Target, the site-specific recombinase XerD from Pseudomonadota: MKIKPILASRDTRKKVRTYLAATQAKNTQLAYRSDIAHFLESGGKIPATPHCVASYLAVHANTLSLATLNRRVVAIGHAHKDKGFASPTRSALVTDTLRGIRRINGSKQRQVMPLLKTDLVKITRKLTGLIGLRDKALLLIGFAGAFRRSELVALQVEDVRFVTEGVLIQMRRSKTDQNGIGRNVAIPYTNGRQCPVQALKLWLKKSAIKTGTLFRRMNRFEQITDYGLCAASVALIIKQRVAEVGLNPKQYSGHSLRAGLVTSAAKAGVSCWKIRQQTAHKSDVMLQRYIRDGQLFHNNAVSKIW

Starting design, a 70-residue minibinder with four helices: SDRAYDIDTLQIFIKLAEEAEDDDDPNVDGAREFVAIILAGGGEDADIFMQLSKDELLELMKVMKEVFQE

The site on XerD includes a helical face running through Thr28, Tyr32, Ala67, Arg71 and His78, which meets binder helices 1 and 2. Binder helix 4 lies along a stretch of the target where nonpolar Val16 and Leu20 sit beside Arg13 and Arg17. Target Gln109, Arg148, Arg149 and His255 form a more polar part of the site.

All structures and binding outcomes here are computed predictions, not laboratory measurements. Each mutant is built on and compared with the running best, initially the starting design.

## Mutant 1: position 66

For this binder, Glu66→Arg is predicted to hinder binding. Glu66, in helix 4, forms a salt bridge with target Arg13, whereas the mutant cannot be placed reliably on the target. Reversing the charge probably turns attraction into repulsion. The starting design remains the running best.

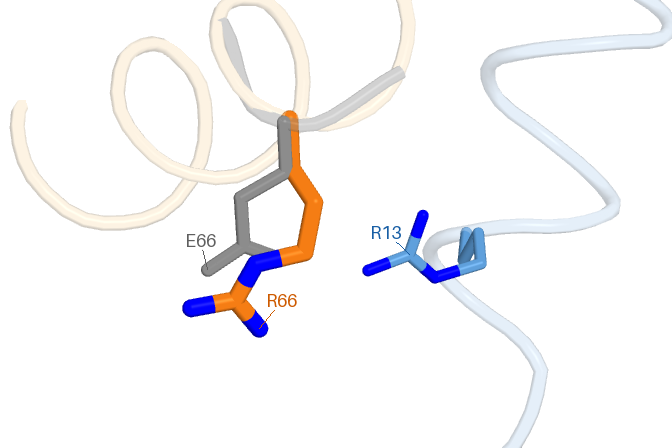
Glu66→Arg beside target Arg13, overlaid on the earlier pose, with the old side chain gray, the new one orange and target residues blue. Only one of the repeated predictions is pictured each time, with dashes for its possible hydrogen bonds; the description keeps to bonds found in a majority of the models.

## Mutant 2: positions 13 and 60

Given Phe13→Leu/Leu60→Val, the mutant is expected to surpass the running best in binding XerD. In helix 1, Leu13 rests against target Ala67 as phenylalanine did. In helix 4, Val60 gives up leucine's contact with target Leu7 and only grazes target Thr12 and Val16.

Elsewhere, binder Tyr5 reaches target Ala31, and binder Asn27 and Asp45 gain hydrogen bonds to the target's Leu66 backbone and Tyr19, respectively. Binder Phe34 and Ile37 lose target Thr28. The smaller side chains may let the binder settle more favorably, though neither can be credited alone. Both are carried forward.

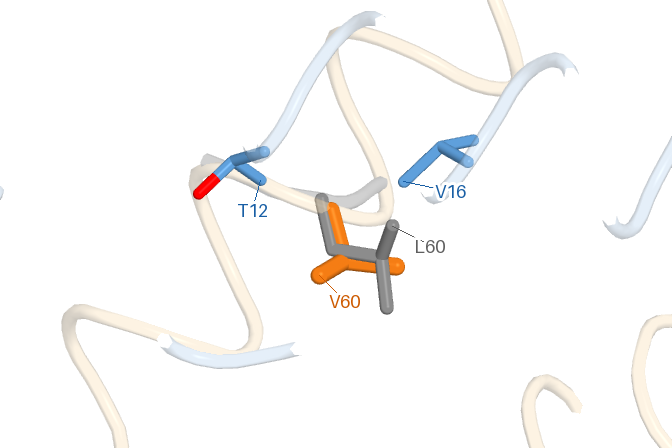
Leu60→Val near target Thr12 and Val16, with the old binder overlaid on the new pose.

## Mutant 3: position 2

With Asp2→Leu, the predicted direction of binding is upward. Asp2, at the start of helix 1, has no lasting contact, while Leu2 lies against target Thr28, Gln29 and Tyr32. Binder Asp6 also gains a hydrogen bond to target Gln24. Leucine probably helps by covering aromatic and aliphatic surface that a short, charged side chain leaves unused. The change is kept.

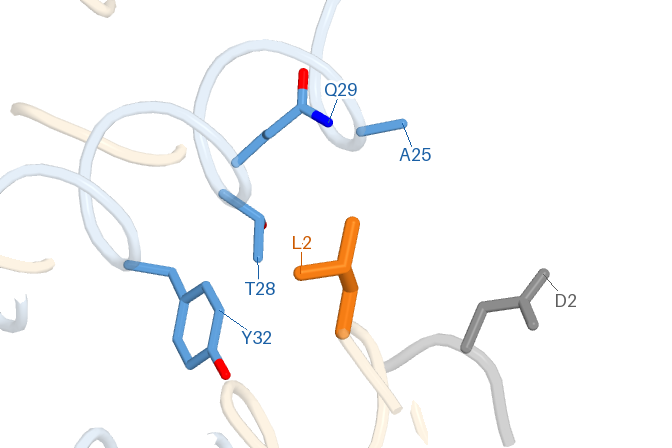
Asp2→Leu among target Ala25, Thr28, Gln29 and Tyr32, shown in the new pose.

## Mutant 4: position 25

Modelling Asp25→Asn suggests much poorer binding. Asp25, in the loop after helix 1, only brushes target Gln109, yet the mutant has no dependable pose. That light contact does not explain the loss, although the negative charge may matter to the loop's shape or its attraction to the target. Asp25 stays.

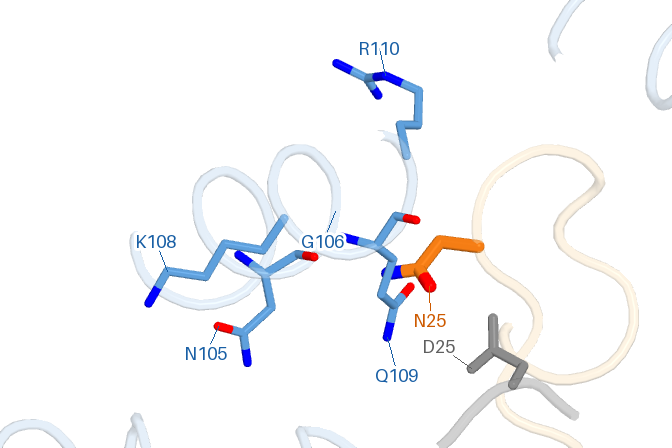
Asp25→Asn near target Lys108, Gln109 and Arg110, overlaid on the earlier pose.

## Mutant 5: positions 39 and 70

If Leu39→Lys/Glu70→Lys is made, predicted binding goes down sharply. Leu39, in helix 2, sits against target Tyr19 and Leu20. Lys39 keeps the tyrosine contact and hydrogen-bonds to the backbone of target Tyr19 and Ala22, but loses Leu20. At the binder's C-terminus, Glu70 pairs with target Arg13 and Arg17, while Lys70 finds no stable partner.

The binder shifts, and its Asp22 and Asp23 lose target His255 and Ser150, respectively. Lost nonpolar packing and broken salt bridges could both contribute. Neither change is kept.

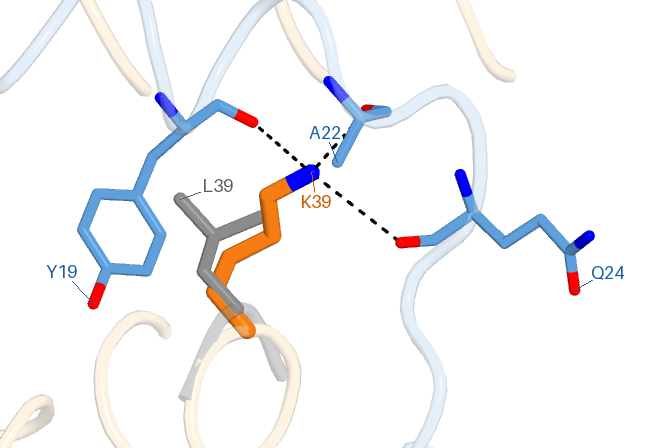
Leu39→Lys with target Tyr19, Ala22 and Gln24, shown in the new pose.

## Mutant 6: position 48

For this binder, Ile48→Met is predicted to be roughly binding-neutral. In helix 3, Ile48 touches target Ile6, and Met48 instead reaches target Lys4 and Tyr19. Binder Ile37 loses a backbone hydrogen bond to target Asn27. The gains and losses appear to balance, and the running best retains Ile48.

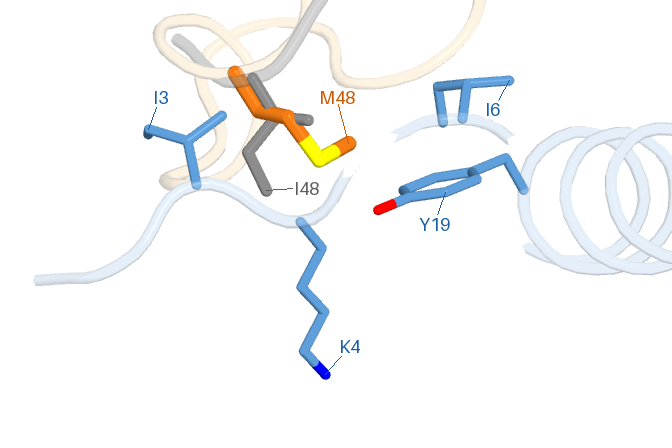
Ile48→Met among target Ile3, Lys4, Ile6 and Tyr19.

## Mutant 7: positions 12 and 23

Given Ile12→Tyr/Asp23→Tyr, the mutant is expected to fall far short of the running best. In helix 1, Tyr12 keeps isoleucine's contact with target Asn70 and adds target Val74. In the loop, Asp23 lies against target Arg148 and hydrogen-bonds to target Ser150, whereas Tyr23 meets only target Arg149. A bulky neutral ring may suit this basic patch poorly, but crowding at position 12 is also possible. Both changes are dropped.

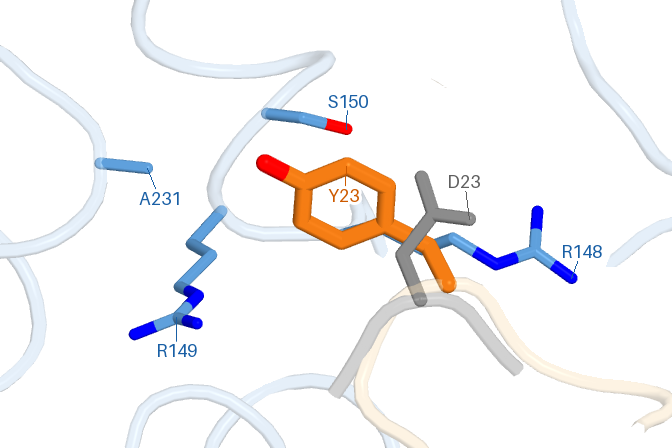
Asp23→Tyr beside target Arg148, Arg149 and Ser150.

## Mutant 8: positions 24 and 56

With Asp24→Leu/Glu56→Thr, predicted binding moves downward. The loop's Asp24 forms a salt bridge with target Arg149 and a hydrogen bond to the backbone of target His255. Leucine's side chain can make neither and leans on target Arg258, while binder Asp22 and Asp23 also lose contacts. Position 56, in helix 4, trades a faint touch on target Thr176 for one on target Ile6. The loop change is the likelier cause, though it is not isolated. Neither is retained.

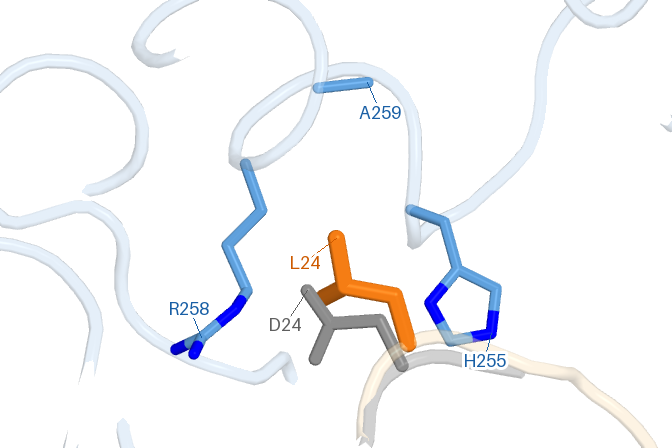
Asp24→Leu with target His255, Arg258 and Ala259, shown in the new pose.

## Mutant 9: positions 21 and 22

Modelling Glu21→Val/Asp22→Leu suggests far poorer binding. In the same loop, Glu21 skims target Met286 and Tyr290, while Asp22 contacts target His255 and forms salt bridges with target Arg148 and Arg258. The mutant's placement is too uncertain to assign contacts. Removing two acids plausibly weakens attraction to these arginines, and the running best stands.

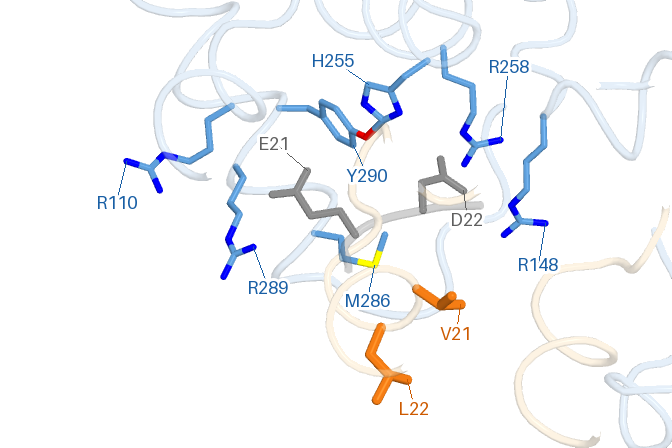
Glu21→Val/Asp22→Leu near target Arg148, His255, Arg258, Met286 and Tyr290, overlaid on the earlier pose.

## Mutant 10: position 39

If Leu39→His is made, computed binding drops steeply. Histidine still touches target Tyr19 and Leu20, but binder Asp45 loses its hydrogen bond and packing with that tyrosine, and binder Tyr5 loses target Ala31. Together with the lysine mutant, this suggests that the patch prefers a nonpolar partner. Leu39 stays.

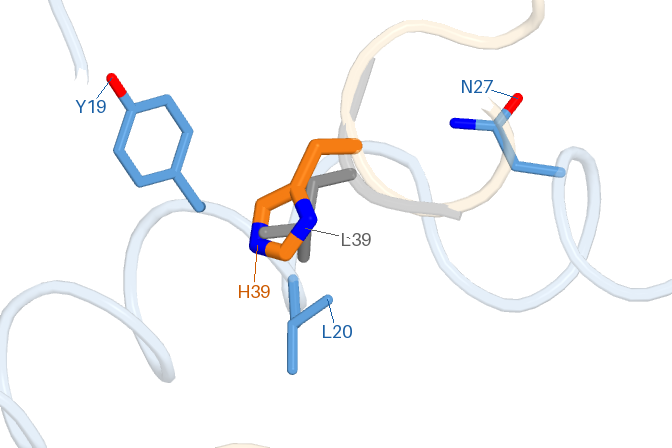
Leu39→His with target Tyr19, Leu20 and Asn27, shown in the new pose.

## Mutant 11: position 5

For this binder, Tyr5→Leu is predicted to hinder binding severely. From helix 1, Tyr5 nestles among target Thr28, Ala31, Tyr32, Val74 and Ala75 and hydrogen-bonds to target Asp35. Leu5 reaches only target Tyr32 and His78, and binder Leu2 loses target Tyr32. The pocket seems to favor a broad ring with a polar tip, so Tyr5 is retained.

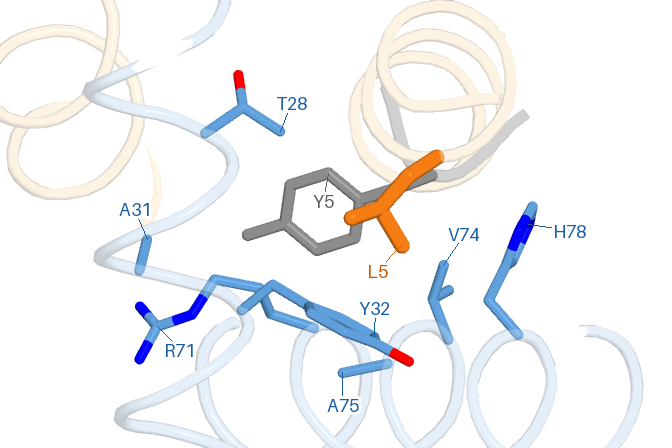
Tyr5→Leu among target Thr28, Ala31, Tyr32, Val74, Ala75 and His78.

## Mutant 12: positions 13 and 64

Given Leu13→Ile/Met64→Tyr, binding is expected to fall well below that of the running best. Ile13 nearly loses leucine's contact with target Ala67. In helix 4, Met64 only brushes target Val16, whereas Tyr64 presses on target Leu20 and hydrogen-bonds to target Gln24. Binder Phe68 loses target Leu20, so the new ring may displace a useful neighbor, though looser packing at position 13 could also matter. Both changes are discarded.

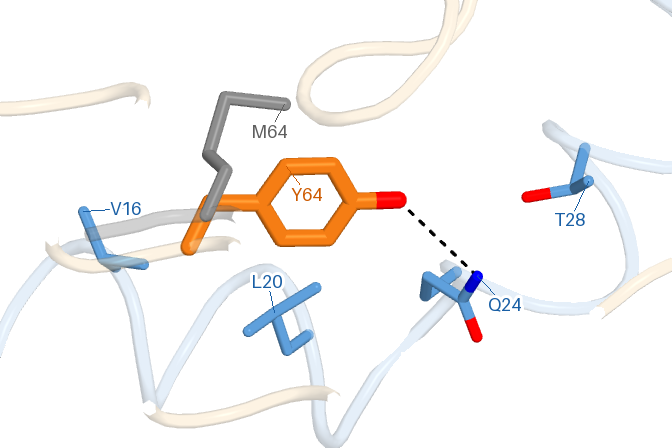
Met64→Tyr beside target Val16, Leu20, Gln24 and Thr28.

## Mutant 13: positions 6 and 29

With Asp6→Ala/Asp29→Glu, predicted binding moves upward. In helix 1, Asp6 hydrogen-bonds to target Gln24 and Thr28, while Ala6 only grazes that threonine. In helix 2, Asp29 forms a salt bridge with target Arg149, while Glu29 has no persistent contact. These losses do not explain the gain. Alanine might avoid the cost of partly burying a charge, but neither change is tested alone. Both are carried forward.

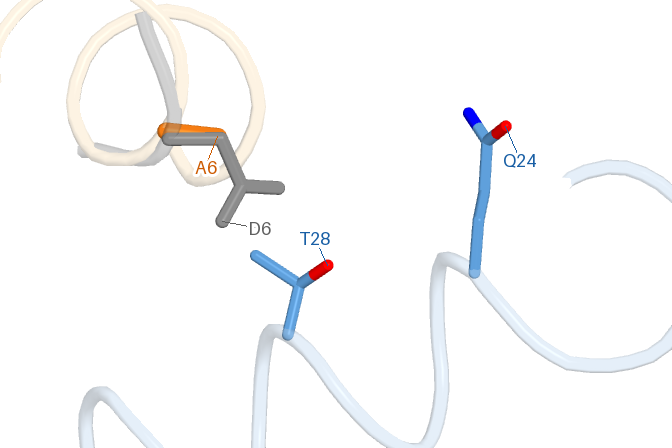
Asp6→Ala beside target Gln24 and Thr28.

## Mutant 14: positions 16 and 34

Modelling Leu16→Val/Phe34→Tyr suggests poorer binding. In helix 1, Leu16 spans target Leu66 and Ala67, but the shorter valine reaches only the alanine. In helix 2, either ring at position 34 rests on target Arg71. Binder Tyr5 and Asp8 lose target Ala31 and Val74, respectively, although the loop gains some contacts. Looser packing along helix 1 or the added hydroxyl could be responsible. Neither change is kept.

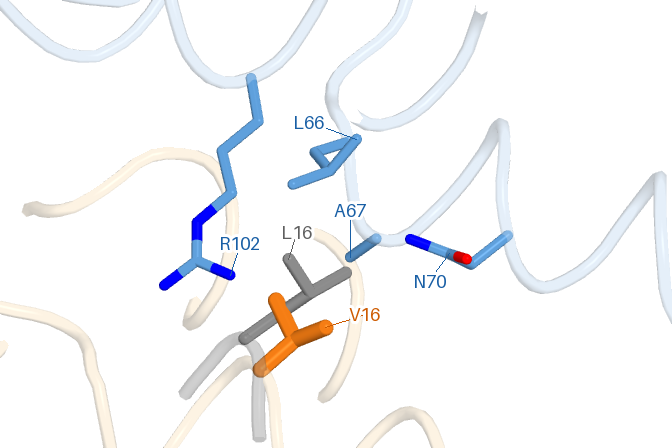
Leu16→Val near target Leu66, Ala67, Asn70 and Arg102.

## The resulting design

The overall best is mutant 13: SLRAYAIDTLQILIKLAEEAEDDDDPNVEGAREFVAIILAGGGEDADIFMQLSKDELLEVMKVMKEVFQE

It carries Asp2→Leu/Asp6→Ala/Phe13→Leu/Asp29→Glu/Leu60→Val. Its interface is modelled with confidence, and it is predicted to bind far better than the starting design.

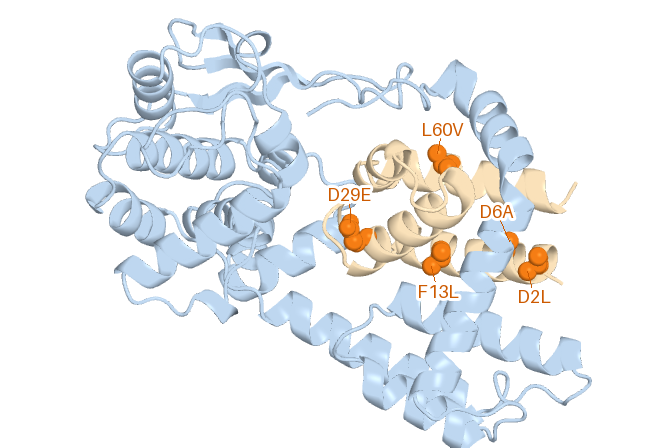
The final complex, with the target pale blue, the binder pale orange and side chains that differ from the start as orange spheres.

On XerD's helical face, the predictions favor nonpolar packing from helix 1. Binder Leu2 covers target Tyr32, and binder Tyr5 fills the adjoining pocket while bonding to target Asp35. Leucines at binder positions 13 and 16, against target Ala67, are supported only by paired changes, as are binder Ala6, Glu29 and Val60. Target Tyr19 and Leu20 favor leucine at binder position 39, while position 48 accepts isoleucine or methionine.

Around the target's arginines, the predictions favor acids: the binder loop from Glu21 to Asp25 near target Arg148 and Arg149, and binder Glu66 and Glu70 facing target Arg13 and Arg17. Of these, only positions 25 and 66 are tested singly. The predictions argue against neutralizing that loop, reversing the C-terminal charges, placing a polar side chain at position 39 or removing the ring at position 5. Less certainly, they also disfavor bulky rings at positions 12 and 64.